# Antibody recognition of a Nakamurella transcriptional regulator

The target was a winged helix-turn-helix transcriptional regulator from Nakamurella.

Target sequence: MRGPMLAKIGRALTRDSGLSLPDYEVLVALSESDEGVVHVQDLLRSTDWEASRMSHHLSRMQTRGLVLRRPCPSDGRSSEVVLTRAGRTAIEQAAPRHVRAVRAEFIDLLSDEQLRVLGEIDQVIVEHLGDAAQLSGDCGTAEPGPDAR

Starting antibody Fv, numbered sequentially along each chain: VH: DVQLQESGPSLVKPSQTLSLTCSVTGDPPNSDQLSWIRKFPGNRLEYMGFVYFNFIIVYNPSLKSRISITRDTSKNQYYLDLNSVTTEDTATYYCANNNDQYWGQGTLVTVSA VL: DIVLTQSPATLSVTPGNSVSLSCRASQSRSYNLHWYQQKSHESPRLLIKYASVLQSGIPSRFSGSGSGTDFTLSINSVETEDFGMYFCQQDQSHSVTFGGGTKLEIK

Here is the predicted structure of the unmutated complex.
Amino acid sequence: MRGPMLAKIGRALTRDSGLSLPDYEVLVALSESDEGVVHVQDLLRSTDWEASRMSHHLSRMQTRGLVLRRPCPSDGRSSEVVLTRAGRTAIEQAAPRHVRAVRAEFIDLLSDEQLRVLGEIDQVIVEHLGDAAQLSGDCGTAEPGPDAR
Amino acid sequence: DVQLQESGPSLVKPSQTLSLTCSVTGDPPNSDQLSWIRKFPGNRLEYMGFVYFNFIIVYNPSLKSRISITRDTSKNQYYLDLNSVTTEDTATYYCANNNDQYWGQGTLVTVSA
Amino acid sequence: DIVLTQSPATLSVTPGNSVSLSCRASQSRSYNLHWYQQKSHESPRLLIKYASVLQSGIPSRFSGSGSGTDFTLSINSVETEDFGMYFCQQDQSHSVTFGGGTKLEIK
Repeated sequence: MRGPMLAKIGRALTRDSGLSLPDYEVLVALSESDEGVVHVQDLLRSTDWEASRMSHHLSRMQTRGLVLRRPCPSDGRSSEVVLTRAGRTAIEQAAPRHVRAVRAEFIDLLSDEQLRVLGEIDQVIVEHLGDAAQLSGDCGTAEPGPDAR
Repeated sequence: DVQLQESGPSLVKPSQTLSLTCSVTGDPPNSDQLSWIRKFPGNRLEYMGFVYFNFIIVYNPSLKSRISITRDTSKNQYYLDLNSVTTEDTATYYCANNNDQYWGQGTLVTVSA
Repeated sequence: DIVLTQSPATLSVTPGNSVSLSCRASQSRSYNLHWYQQKSHESPRLLIKYASVLQSGIPSRFSGSGSGTDFTLSINSVETEDFGMYFCQQDQSHSVTFGGGTKLEIK
């Protein structure tokens, strides 16, 4: 179910904007900063991606001119990601169409009750994953966390 | 190592359409963007427009009523049309790629009766 | 409309001395400010992106700084090949404009 829907939405996004779904996710996270500049650690947190995946994907996006990595001015050991003019153009043009596609292929197919139940299911799963994520801290891969909300 | 080359007429009469071509060659990554910029006598630069991907286009609002930028992906060429030119459109016209990192050599277009 | 005001309009310098070129934006540009050099009969050459990112192949005597509304291009120990025009450019939010330029010339 999810695979065919995501593939259809992804094909539409690529056709309409030249972006992959991973490209879109990164660009949205960057565009939420008013300055268009985000620390890589904040980008990892907002996307919930693994650091090596993010680093590899940012390199590919930078080669395409959508982003630029630079050393953080206040901390030379960390990196910032800058949203370029091409990247901002891509996300600003893509976002309205992508939202419509997600609505048409998913949200608009569901009744209000089905959406409510899906939200309840998601809340249960997120609560469970929140416990595991809290235990994963800085150094660990451990599942259980102290944050049980 | 990207190479861009502008081509087209060097002389255009007032009220006509100025038509230029930017040919992109070399080893760009799949560059999805191109800009048109012009330089007037007196060293003033003006950004004219930007195309991203095949059909996402942003124009300078001051030119929006007269400008058209298009792309032929099969030839890796970009086209600039500027309608209803006047002598004030006399300038050196450049194309630039990859967020204005790579520039063509420029082509001088004179608008004169 | 975003206006970029470059000063001075002309800067005369003896080779070996250092200079600073100013670009002031009419509104905050964060880091969306870039610097170009253009010598006679050449195309513009990108020097600095995003206020401070030195581009590949540009000598280390060039540097950029600033944020918000005030930006500076610095050239340590100017060389004879550095004379020419210098432009700043902003490109935040699809608004793309250039400054009026600073001419760097031999004193």

Every structure here was predicted, and every binding outcome was computed rather than measured.

## The VL loops and VH CDR-H2

The first design carried VL p.Gln92Tyr, at a CDR-L3 glutamine that made no lasting contact with the target. The change was predicted to be neutral and was not kept. The tyrosine hydrogen-bonded to the backbone of target Asp34 and lay against Glu35, but VL Val53 lost contact with target Leu68, perhaps offsetting the gain.

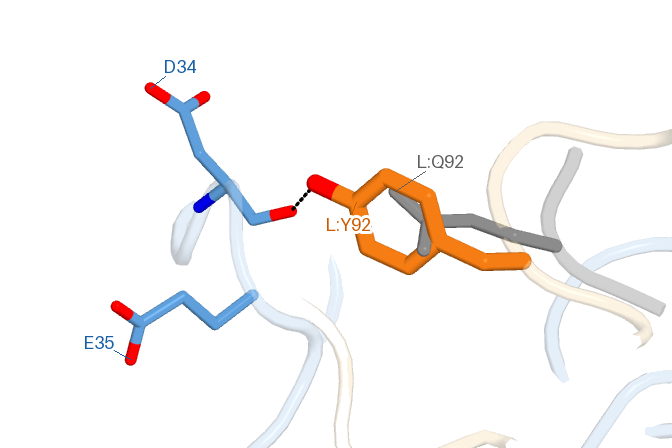
VL p.Gln92Tyr, with the old side chain in gray, the new one in orange, and target Asp34 and Glu35 in blue. In every panel, a dashed line is a polar contact in that particular model; the text goes by what most predictions agree on, which may be fewer bonds.

Next came VH p.Phe55Trp + VH p.Val58Ile + VL p.Tyr31Arg. In CDR-H2, Phe55 had rested on target Asp16 and Val58 had grazed target Thr89, while Tyr31 of CDR-L1 lay against target Val37 and Arg70. Predicted affinity fell sharply from the start, and no reliable binding mode emerged. An arginine facing target Arg70 may have been repelled, although its effect was not isolated.

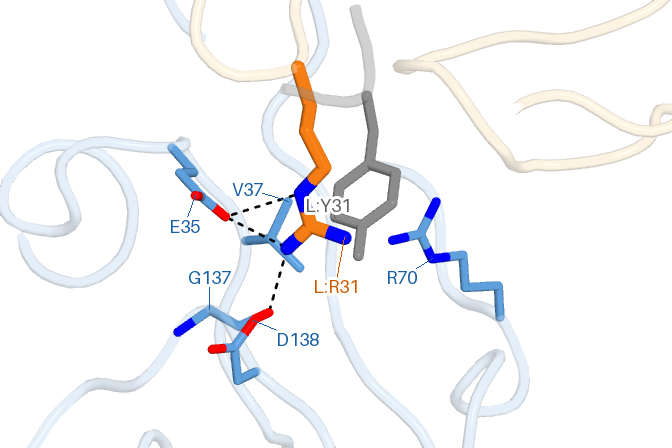
VL p.Tyr31Arg with target Glu35, Val37 and Arg70.

## Around target Arg85 and Ala86

VH p.Asp100Trp replaced a CDR-H3 aspartate that formed a salt bridge with target Arg85. This single change was predicted to be severely damaging. The antibody could no longer be placed with confidence, probably because a bulky, neutral ring could not balance the arginine's charge.

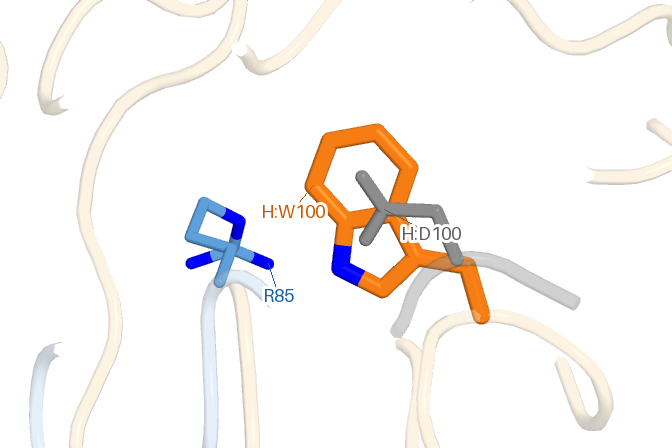
VH p.Asp100Trp with target Arg85.

VH p.Gln33Arg + VH p.Asp100Ile + VL p.Val96Ser altered the same aspartate and two lightly engaged residues. VH Gln33 had brushed target Arg64, Gly65 and Ala86, and VL Val96 had just reached target Arg85. The design came out far behind the start in the prediction, with no dependable pose. Removing an acid while adding a positive charge near target arginines was a plausible cause.

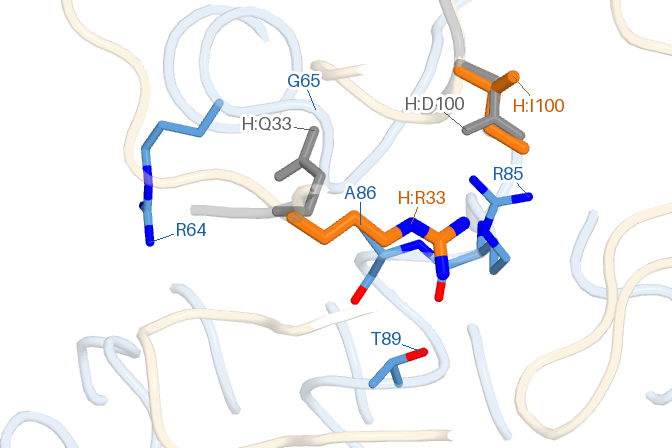
VH p.Gln33Arg + VH p.Asp100Ile with target Arg64, Gly65, Arg85 and Ala86.

VH p.Phe50Ile exchanged a CDR-H2 ring that covered Ala86 and Thr89 on a target helix. The modelled interface deteriorated greatly, and the starting design remained the best so far. No trustworthy pose was found; the shorter, β-branched isoleucine may have fitted this surface poorly.

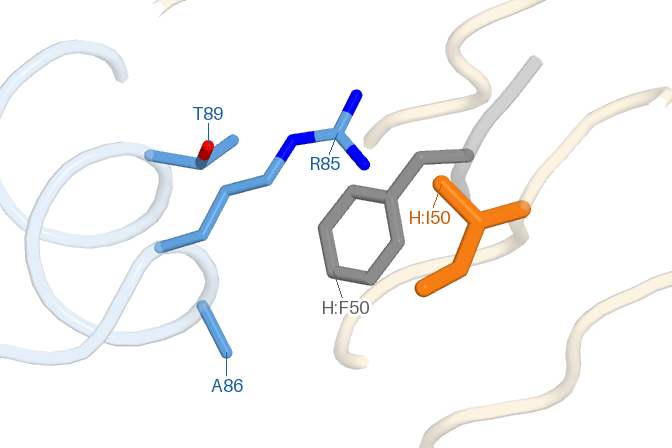
VH p.Phe50Ile with target Arg85, Ala86 and Thr89.

## The Arg70 strand and the helical face

VL p.Ser52Tyr enlarged a CDR-L2 serine that only skimmed target Arg70. Predicted affinity increased, and this became the best design so far. The ring lay against target Arg70 and Pro73, and the tyrosine hydrogen-bonded to Arg70, Glu80 and the Pro71 backbone. Its longer reach and polar tip apparently outweighed the loss of contact between VL Val53 and target Leu68.

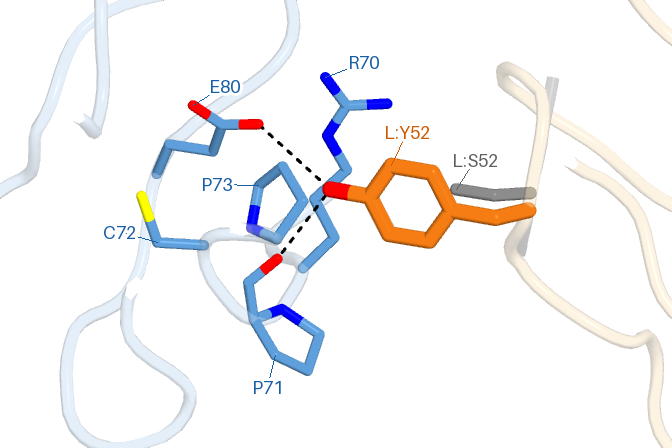
VL p.Ser52Tyr with target Arg70, Pro71, Pro73 and Glu80.

On that background came VH p.Asn30Asp + VH p.Phe50Leu + VH p.Tyr52Leu. Asn30 had touched target Arg64, Phe50 target Ala86 and Thr89, and Tyr52 target Leu66, Ala86 and Ala90. The set was predicted to be tolerated, without gain, and was not kept. VH Asp30 met target Thr63 and Arg64, VH Leu50 retained target Thr89, and VH Leu52 covered target Ala86, Thr89 and Ala90. New packing of VH Phe53 against target Leu19 and Leu66 may have compensated for the smaller side chains. In this combination, VH position 50 did not need a ring.

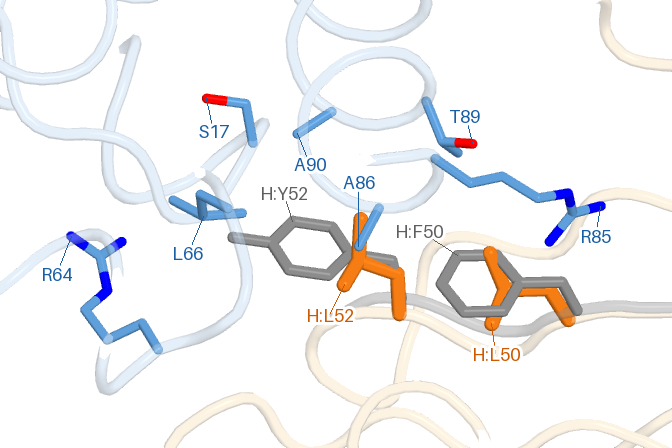
VH p.Phe50Leu + VH p.Tyr52Leu with target Leu66, Ala86, Thr89 and Ala90.

VH p.Asn30Ser + VH p.Asn99Ala + VL p.Tyr31Ser shortened residues that, respectively, touched target Arg64, hydrogen-bonded to the target Gly65 backbone and leaned on target Arg70. The design came out behind the best so far in the prediction. VL Ser31 hydrogen-bonded to target Arg70, but neither new VH residue held a lasting contact. Those losses, including the backbone bond from CDR-H3, may have explained the decline.

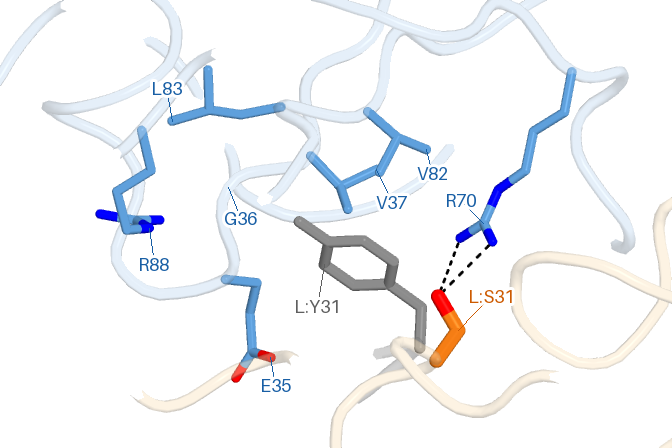
VL p.Tyr31Ser with target Glu35, Val37 and Arg70.

Another design combined VH p.Ile56Trp + VL p.Tyr31Ala + VL p.Asn32Tyr. VH Ile56 had contacted target Gln93, VL Tyr31 had lain on target Arg70, and VL Asn32 had scarcely reached target Glu35 and Leu83. Predicted affinity increased greatly, and all three changes were carried forward. VH Trp56 stayed on target Gln93, while VL Ala31 made only glancing contacts. VL Tyr32 hydrogen-bonded to the backbones of target Gly36 and Leu83 and nestled against them and Val82. Shrinking VL residue 31 may have made room for the neighbouring ring, but no single change could be credited.

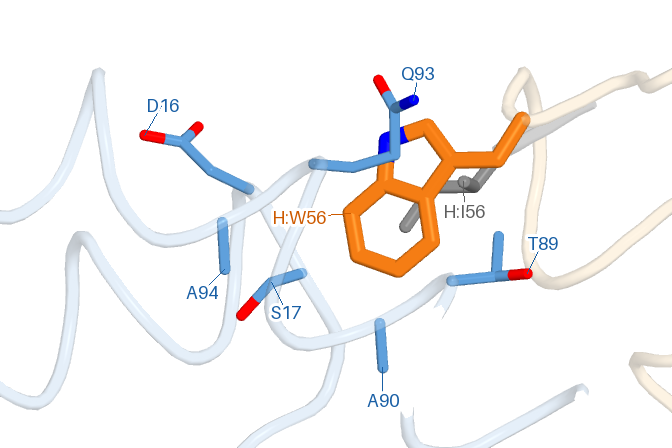
VH p.Ile56Trp with target Ser17, Ala90 and Gln93.

## The centre and its flanks

VH p.Phe50Gly + VH p.Phe55Leu + VL p.Asp91Ser followed. VH Phe50 now spanned target Arg85, Ala86 and Thr89, VH Phe55 hardly met target Asp16, and VL Asp91 formed a salt bridge with target Arg85. The combination was predicted to be strongly deleterious and gave no credible complex. It probably deprived that arginine of both packing and a countercharge.

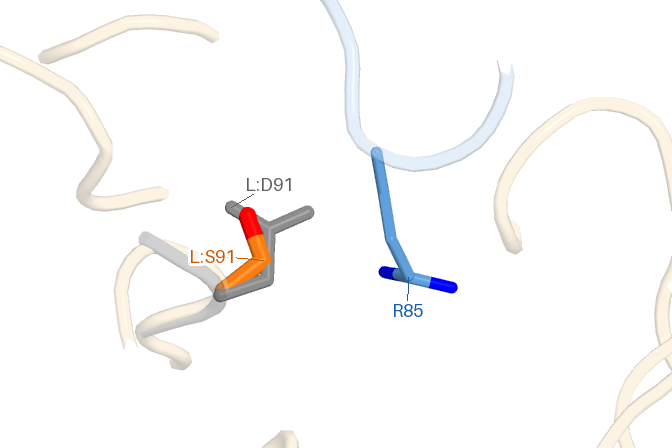
VL p.Asp91Ser with target Arg85.

In VH p.Trp56Ser + VL p.Tyr52Ser + VL p.His94Asn, the tryptophan had rested on target Gln93, the tyrosine had engaged target Arg70, Pro71 and Pro73, and the histidine had hydrogen-bonded to target Glu92. The modelled interface deteriorated sharply relative to the best design so far. VH Ser56 and VL Asn94 kept their partners, whereas VL Ser52 had none. Loss of the tyrosine was a likely contributor, given its earlier predicted benefit alone.

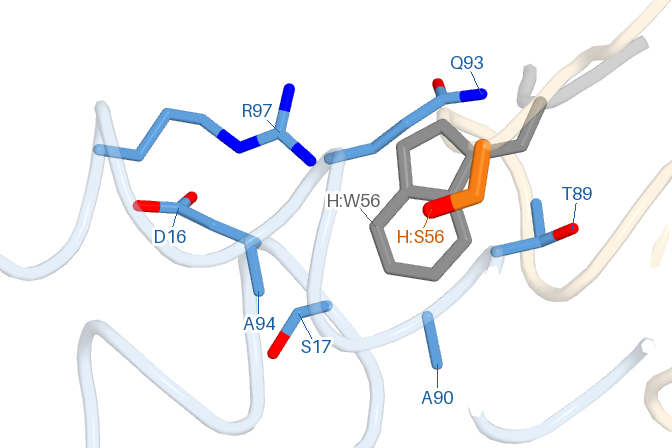
VH p.Trp56Ser with target Ser17, Ala90 and Gln93.

VH p.Phe55Gly + VH p.Asp100Gly + VL p.Tyr52Asn replaced a ring grazing target Asp16, an acid paired with target Arg85, and the same CDR-L2 tyrosine. Predicted affinity decreased steeply. Neither glycine held the target, VL Asn52 only brushed the tyrosine's former partners, and VH Phe50 slipped off target Ala86 and Thr89. Weakening two separate anchoring sites together probably accounted for the drop.

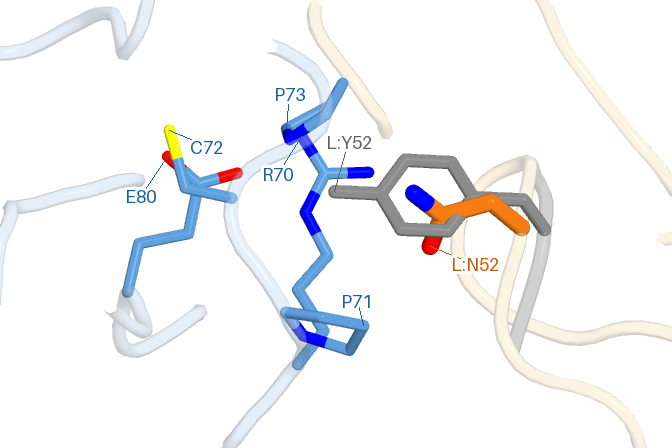
VL p.Tyr52Asn with target Arg70, Pro71 and Pro73.

## Around CDR-H3 and CDR-L3

VH p.Asn98Tyr + VL p.Gln92Tyr + VL p.Ser93Asn involved residues with little contact. VH Asn98 had skimmed target Gly65, VL Gln92 had brushed target Asp34 and Arg88, and VL Ser93 had no regular partner. The set was predicted to be advantageous and became the best design so far. VH Tyr98 hydrogen-bonded to the backbones of target Gln62 and Thr63 and lay against Thr63 and Gly65. VL Tyr92 again bonded to the target Asp34 backbone, VL Asn93 stayed marginal, and VH Ser35 gained a hydrogen bond to target Arg85. Since VL p.Gln92Tyr alone had appeared neutral in the starting design, VH Tyr98 was a plausible but unproven contributor.

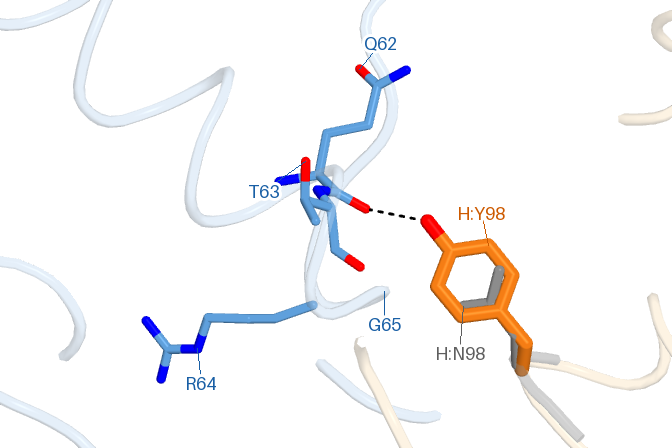
VH p.Asn98Tyr with target Gln62, Thr63, Arg64 and Gly65.

That design then received VH p.Gln33Arg + VH p.Asp100Thr + VL p.Val96Ile. VH Gln33 had lightly touched target Arg64, Gly65 and Ala86, while VH Asp100 paired with target Arg85 and VL Val96 pressed against it. The variant came out far behind in the prediction and was discarded. Its placement was uncertain, but the likely cause was again a lost acid and an added positive charge near target arginines.

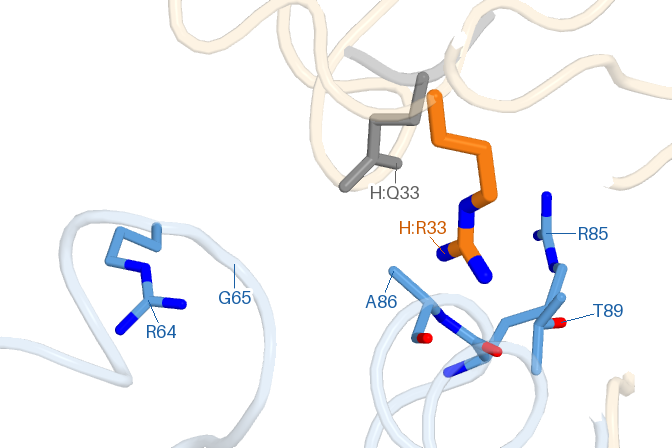
VH p.Gln33Arg with target Arg64, Gly65, Arg85 and Ala86.

## The whole interface

The best design overall carried VH p.Ile56Trp + VH p.Asn98Tyr + VL p.Tyr31Ala + VL p.Asn32Tyr + VL p.Ser52Tyr + VL p.Gln92Tyr + VL p.Ser93Asn. Its interface was modelled with confidence, and its predicted affinity was far above that of the start.

Final sequences: VH: DVQLQESGPSLVKPSQTLSLTCSVTGDPPNSDQLSWIRKFPGNRLEYMGFVYFNFWIVYNPSLKSRISITRDTSKNQYYLDLNSVTTEDTATYYCANYNDQYWGQGTLVTVSA VL: DIVLTQSPATLSVTPGNSVSLSCRASQSRSAYLHWYQQKSHESPRLLIKYAYVLQSGIPSRFSGSGSGTDFTLSINSVETEDFGMYFCQQDYNHSVTFGGGTKLEIK

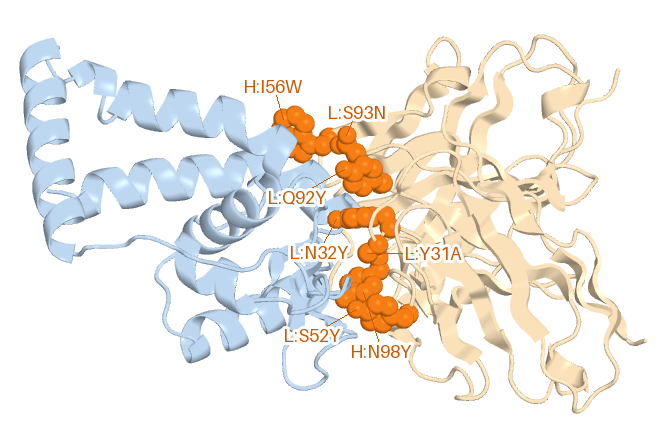
The final complex, with the target in pale blue, the binder in pale orange and side chains that differ from the start as orange spheres.

The predictions favored a binder that met target Arg85 with acids at VH 100 and VL 91, and covered the adjoining helix with hydrophobic side chains at VH 50 and 52. Around this centre they favored tyrosines able both to pack and to hydrogen-bond, often to backbone. The clearest case was VL Tyr52 at target Arg70. VL Tyr32 and VH Tyr98 were supported only within combinations, as were a small residue at VL 31 and tryptophan at VH 56.

The predictions disfavored every design that replaced VH Asp100, and those with isoleucine or glycine at VH 50, although leucine there was tolerated alongside other changes. Less directly, they argued against giving up the backbone bond of VH Asn99, or placing arginine at VH 33 or VL 31, close to the target's own arginines.